Interviewer: The binder, a nanobody, covers a partly hydrophobic helical surface and its neighbouring loops on a DUF2087 domain-containing protein from Lactobacillus.

The target is: MRYIDADGVVKVWPGKAKNRLLILKYLATKFEPTKKYSEQEVNLTLMHFVSDYVTRRRDLIENHFLNRTDDGRIYWLNEANRVKD

The starting nanobody is: EVQLVESGGGVVQPGGSLRLSCAASGFTFKNHLMSWVRQAPGKGPEWVSSINSDSGSTLYADSVKGRFTISRDNSKNTLYLQMNSLRPEDTALYYCARDLTLSQLKNFDYSSQGTLVTVSS

Co-folded model of the target and the binder:
Amino acid sequence: MRYIDADGVVKVWPGKAKNRLLILKYLATKFEPTKKYSEQEVNLTLMHFVSDYVTRRRDLIENHFLNRTDDGRIYWLNEANRVKD
Amino acid sequence: EVQLVESGGGVVQPGGSLRLSCAASGFTFKNHLMSWVRQAPGKGPEWVSSINSDSGSTLYADSVKGRFTISRDNSKNTLYLQMNSLRPEDTALYYCARDLTLSQLKNFDYSSQGTLVTVSS
Repeated sequence: MRYIDADGVVKVWPGKAKNRLLILKYLATKFEPTKKYSEQEVNLTLMHFVSDYVTRRRDLIENHFLNRTDDGRIYWLNEANRVKD
Repeated sequence: EVQLVESGGGVVQPGGSLRLSCAASGFTFKNHLMSWVRQAPGKGPEWVSSINSDSGSTLYADSVKGRFTISRDNSKNTLYLQMNSLRPEDTALYYCARDLTLSQLKNFDYSSQGTLVTVSS
């Protein structure tokens, strides 16, 4: 996939939904299983790989790669959707 | 060898301003996320702010948002932190960090001297 450069940075947000899901699966691999994150910790993790980390964080929640509490205080990886090594 | 050298600290009164600099060498600066971390006396390291490689996105700790501005000049391999409306609780040693992750913050490598900011009335 040519959406990601040699440094692992997402350079292109694809137009087709299936390619967007591949990017979201990739981003999900950057989160540790069983770890709980604050929203700022999610943002910091994502900004290594995407410029628009706010939108991608929302996409990860909406596509069920991440879970969060209703008040947004705690995020965690949804293990059912995590891409394994 | 990767080197990061912080400067620009000093003593200021509450409400004052300082601009910190971090000179980077030994790596391709423009390709890396850069961060500021601070450590107040008797406390562990606290993440302050980060800026991505293309300067398109910044992130700030809630305690500094609206008062501090992170920036970078990739042509000079230099990271900056403009600190305005300084408060006594901003007193700390300030360090820059390359590719800071959450795990690195918990076990922060104090390989540089940092730059001391003292805010006192």

How should I read what follows?

Designer: Each chain is numbered sequentially, with no antibody scheme. Every structure, and every verdict on whether binding rises, falls or holds, is computed rather than measured.

Interviewer: The binder's D99 grazes target H48. True or false: D99->F would cost some binding.

Designer: True, binding is predicted to drop. F99 also only grazes H48, and binder D54 loses its hydrogen bond to target S51. The ring apparently adds nothing in return.

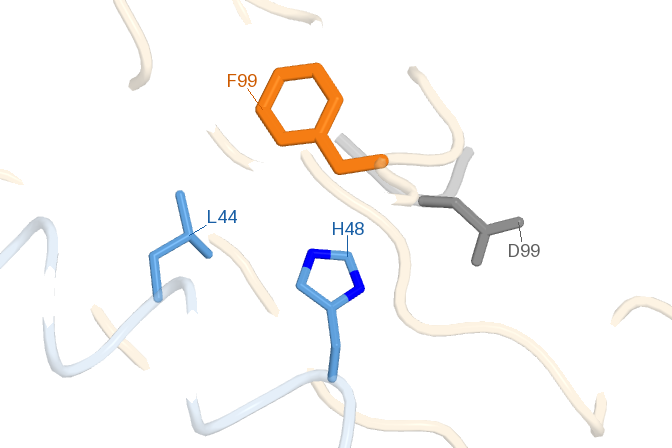
D99->F near target L44 and H48, with the old side chain gray, the new one orange and target residues blue. Throughout, dashed lines are the polar contacts of just the one model drawn; the text counts only contacts that most of the models share.

Interviewer: Binder S50 rests against target M47. Suppose S50->E were introduced. What would happen to binding?

Designer: It is expected to weaken sharply. No reliable bound arrangement emerges, perhaps because a larger, charged side chain is hard to bury beside methionine.

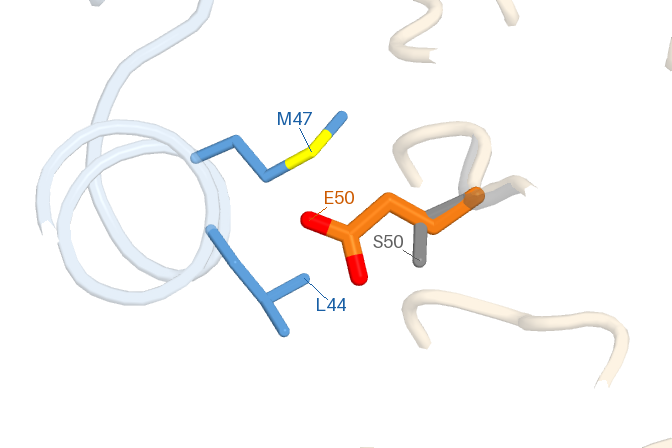
S50->E laid onto the earlier design's pose, with target L44 and M47.

Interviewer: Binder D54 hydrogen-bonds to target S51. How does D54->R stack up against the baseline?

Designer: Behind it, in the predictions. R54 forms a salt bridge with target D7 and touches V9, while binder N52 gains a hydrogen bond to the target's M47 backbone. These seemingly fail to replace the aspartate's bond.

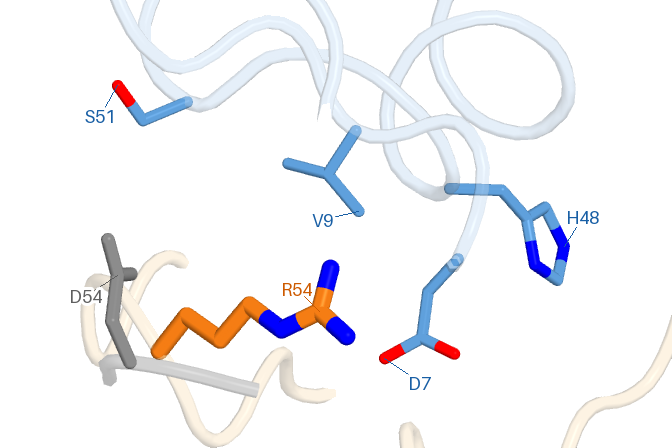
D54->R with target D7, V9, H48 and S51.

Interviewer: Binder L100 hydrogen-bonds through its backbone to target H48. State how L100->N alters the interaction.

Designer: The modelled interaction is diminished. The backbone bond survives, but binder D54 loses its bond to target S51, and binder L102 leaves target Y37. The polar replacement may unsettle the loop.

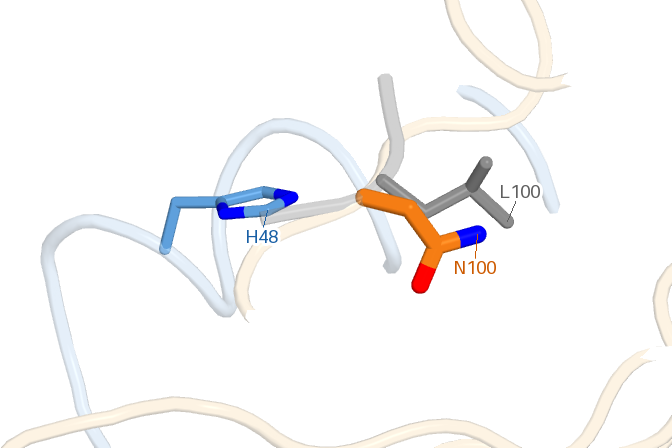
L100->N with target H48.

Interviewer: At the same leucine, true or false: L100->F strengthens binding.

Designer: False; predicted binding is essentially unchanged, so leucine stays. F100 loses the backbone bond and just brushes target L44 and H48, and binder L102 leaves target Y37. New contacts may compensate: binder L33 with target L44, and binder W47 with target Q40.

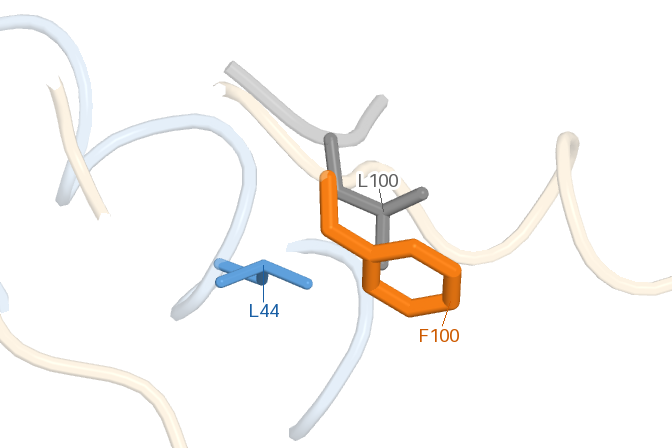
L100->F with target L44.

Interviewer: Back to binder S50, against target M47. Does S50->W retain, exceed or fall short of the baseline's binding?

Designer: It is predicted to fall far short. The binder cannot be placed with confidence, and I suspect there is too little room for tryptophan.

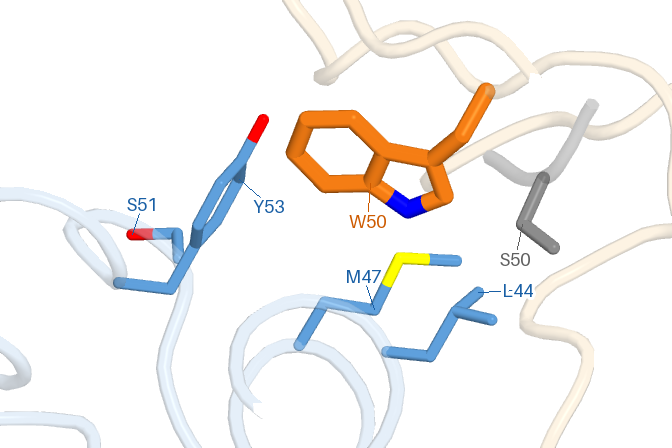
S50->W with target L44, M47, S51 and Y53.

Interviewer: Binder L33 lies against target M47 and H48. True or false: L33->K would cost binding.

Designer: True, and the computed loss is large, with no dependable pose. Lysine probably puts a charge where the target favors a hydrophobic partner.

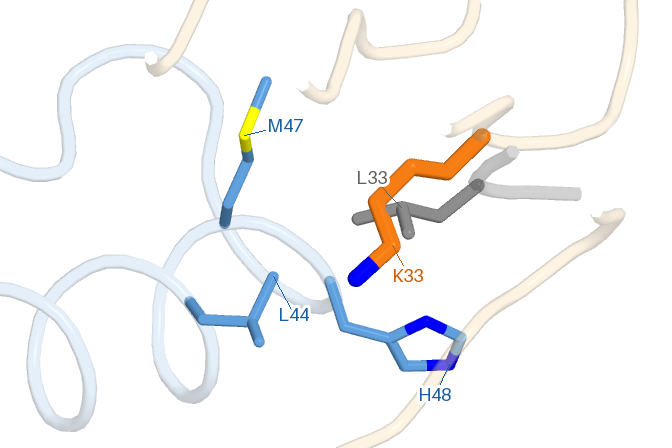
L33->K with target L44, M47 and H48.

Interviewer: Binder S57 hydrogen-bonds to the target's S51 backbone and touches its Y53. What would happen with S57->A?

Designer: Binding is predicted to improve, and this becomes the baseline. A57 nestles against both residues. Binder L33 and L102 gain contact with target L44, though L102 leaves target Y37. A close fit may matter more here than the hydroxyl's bond.

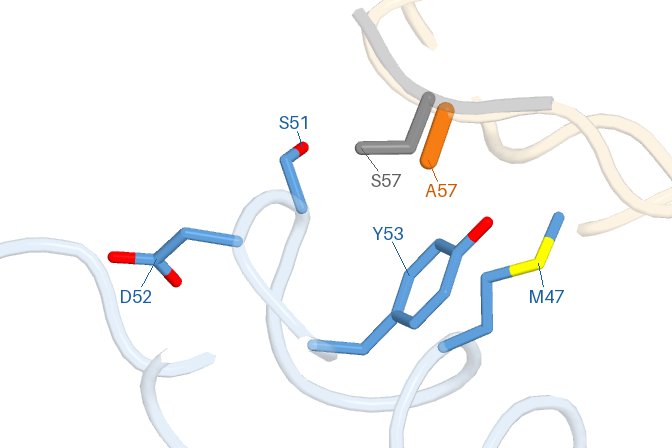
S57->A with target M47, S51, D52 and Y53.

Interviewer: Binder S50 now only skims target L44 and M47. How does S50->V compare with the baseline?

Designer: It comes out behind in predicted binding. Valine presses on both, and binder L102 regains target Y37, but binder L33 loses target L44. Even modest hydrophobic bulk may crowd its neighbours.

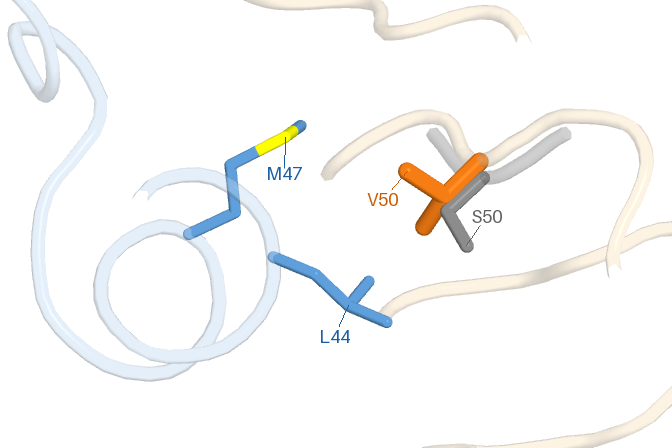
S50->V with target L44 and M47.

Interviewer: Binder N31 just reaches target D7. State how N31->R alters the interaction.

Designer: The computed interaction is enhanced, and the change is kept. R31 lies against D7 and forms a salt bridge with it. Arginine's length and positive charge likely suit this acidic loop.

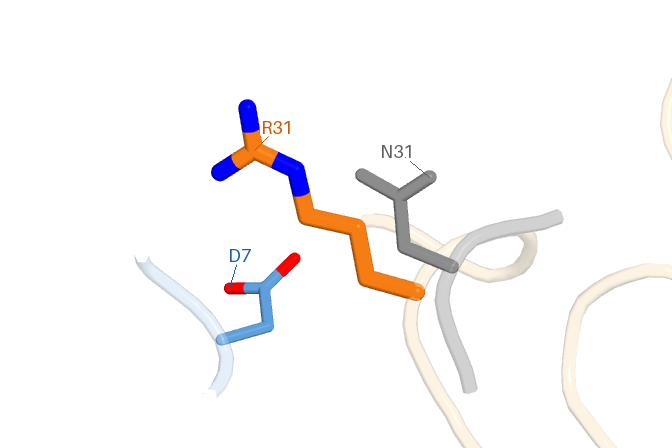
N31->R with target D7.

Interviewer: Binder L59 contacts target Q40, N43, L44, M47 and Y53. True or false: L59->N strengthens binding.

Designer: False; it is predicted to weaken. N59 hydrogen-bonds to Q40 and keeps M47 and Y53, but loses N43 and L44. Binder D54, L102 and S103 gain contacts with target K11, Q40 and K35, respectively, yet leucine's broad packing seems worth more.

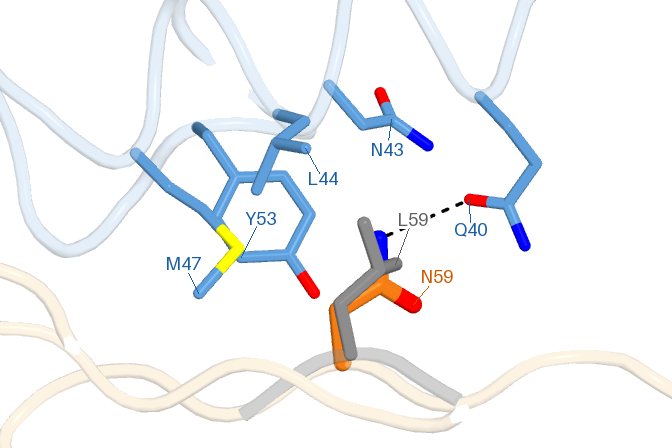
L59->N with target Q40, N43, L44, M47 and Y53.

Interviewer: Binder N52 touches target M47 and hydrogen-bonds to target S51. Determine whether N52->I retains, exceeds or falls short of the baseline's binding.

Designer: It falls far short in the predictions. I52 touches both but cannot make that side-chain bond. Binder R31, L33 and L59 also lose packing against target D7, L44 and Q40, respectively, so the bond may help seat the whole nanobody.

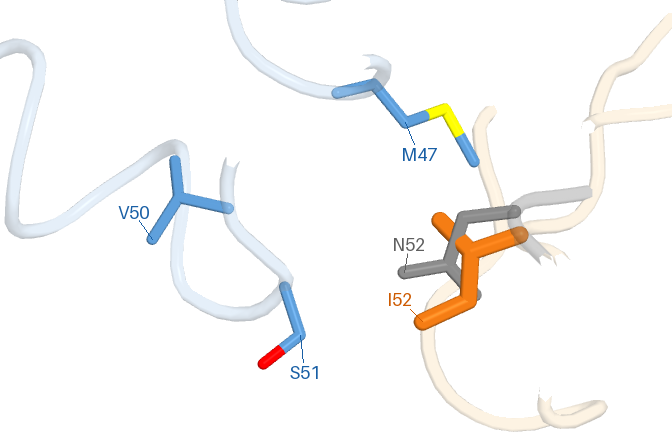
N52->I with target M47, V50 and S51.

Interviewer: Binder S103 lightly brushes target K35 and E41. True or false: S103->D would cost binding.

Designer: False; modelled binding is retained, though the change is not carried forward. D103 forms a salt bridge with K35 but sits near the target's acidic E32 and E41. Attraction and repulsion plausibly cancel.

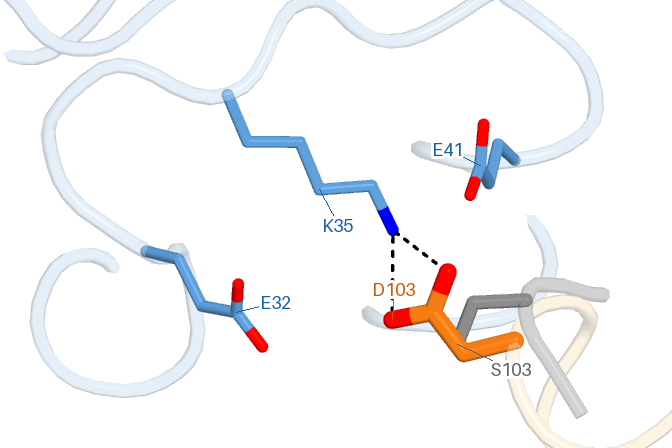
S103->D with target E32, K35 and E41.

Interviewer: Binder S50 still skims target L44 and M47. Suppose S50->Q were introduced. What then?

Designer: Binding is expected to weaken. Q50 packs against both, while binder W47 gains target L44 and binder L102 gains target Y37. But binder R31, L33 and L59 lose the same packing as with N52->I. Extra bulk here again appears to disturb the fit.

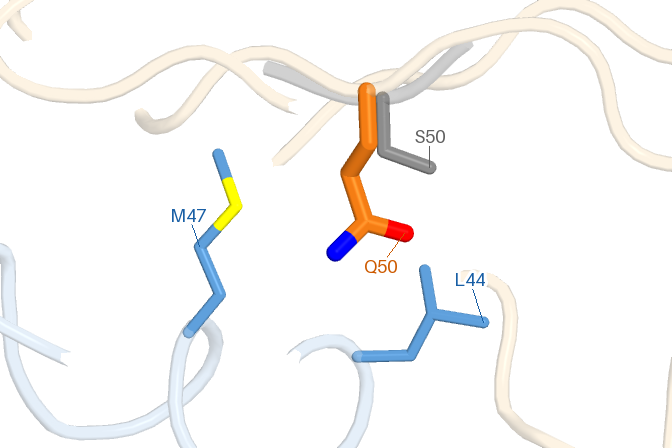
S50->Q with target L44 and M47.

Interviewer: Binder S53 has no consistent contact with the target. How does S53->R stack up?

Designer: Ahead in predicted binding, so it joins the baseline. R53 forms salt bridges with target D5 and D7 and leans on V9. Binder R31 loses its packing against target D7 but keeps the salt bridge. The gain probably comes from engaging the acidic loop from a previously idle position.

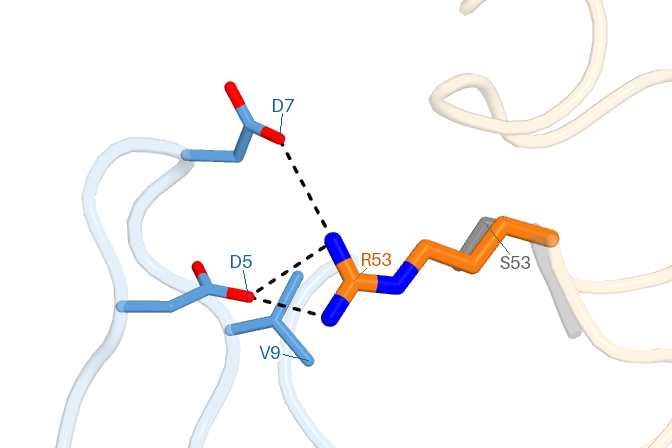
S53->R with target D5, D7 and V9.

Interviewer: Binder A57 sits against target M47, S51 and Y53. State how A57->K alters the interaction.

Designer: The predicted interaction is greatly diminished. K57 keeps S51 and Y53, but both it and binder N52 lose M47. Binder L33 and L59 also lose contacts, despite gains at binder S50 and L102. A long, charged side chain seems to fit poorly where alanine sits snugly.

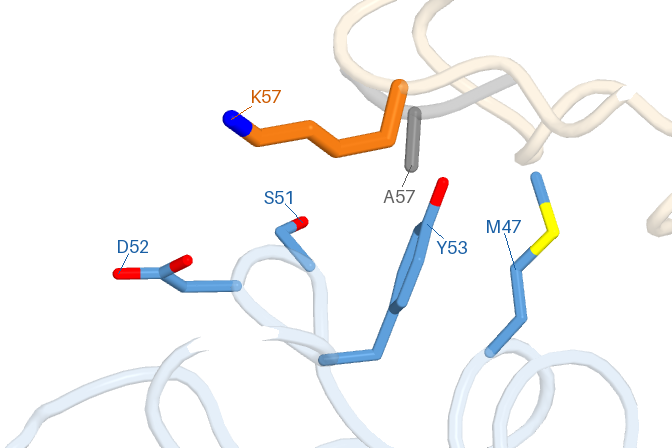
A57->K with target M47, S51, D52 and Y53.

Interviewer: Binder L59 still contacts target Q40, N43, L44, M47 and Y53. True or false: L59->N strengthens binding on this baseline.

Designer: False; computed binding gets weaker. As in the earlier trial, N59 bonds to Q40 but gives up N43 and L44. Target M47 gains contact with binder S50 and loses binder N52. The repeat supports a preference for hydrophobic packing at position 59.

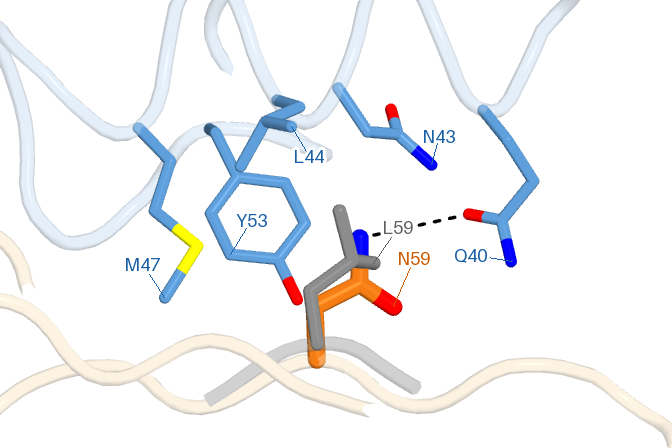
L59->N beside target Q40, N43, L44, M47 and Y53.

Interviewer: Which design is best overall?

Designer: The one carrying N31->R/S53->R/S57->A. It is predicted to bind far better than the start, and its interface is modelled with confidence.

Its sequence is: EVQLVESGGGVVQPGGSLRLSCAASGFTFKRHLMSWVRQAPGKGPEWVSSINRDSGATLYADSVKGRFTISRDNSKNTLYLQMNSLRPEDTALYYCARDLTLSQLKNFDYSSQGTLVTVSS

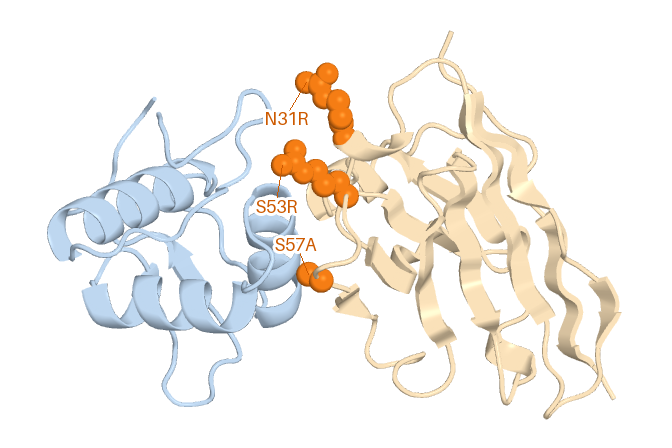
The final complex, target pale blue and binder pale orange, with the side chains of N31->R/S53->R/S57->A as orange spheres.

Interviewer: What does this target want from a binder?

Designer: The predictions favor hydrophobic cover for the helical surface around target L44 and M47, supplied by binder L33, L59 and L102. Hydrogen bonds surround it: binder N52 to target S51, and the backbones of binder T58, Y60 and L100 to target Y53, Q40 and H48, respectively. They also favor small side chains at binder positions 50 and 57, serine and alanine, and arginines at 31 and 53 facing the target's acidic D5 and D7 loop.

On the binder, they argue against enlarging S50, putting lysine at 33 or 57, putting asparagine at 59 or 100, and making N52 or D99 hydrophobic with isoleucine or phenylalanine. Nor does a new salt bridge guarantee a predicted gain, as D54->R and S103->D show. It seems to help when it neither sacrifices an existing bond nor brings like charges together.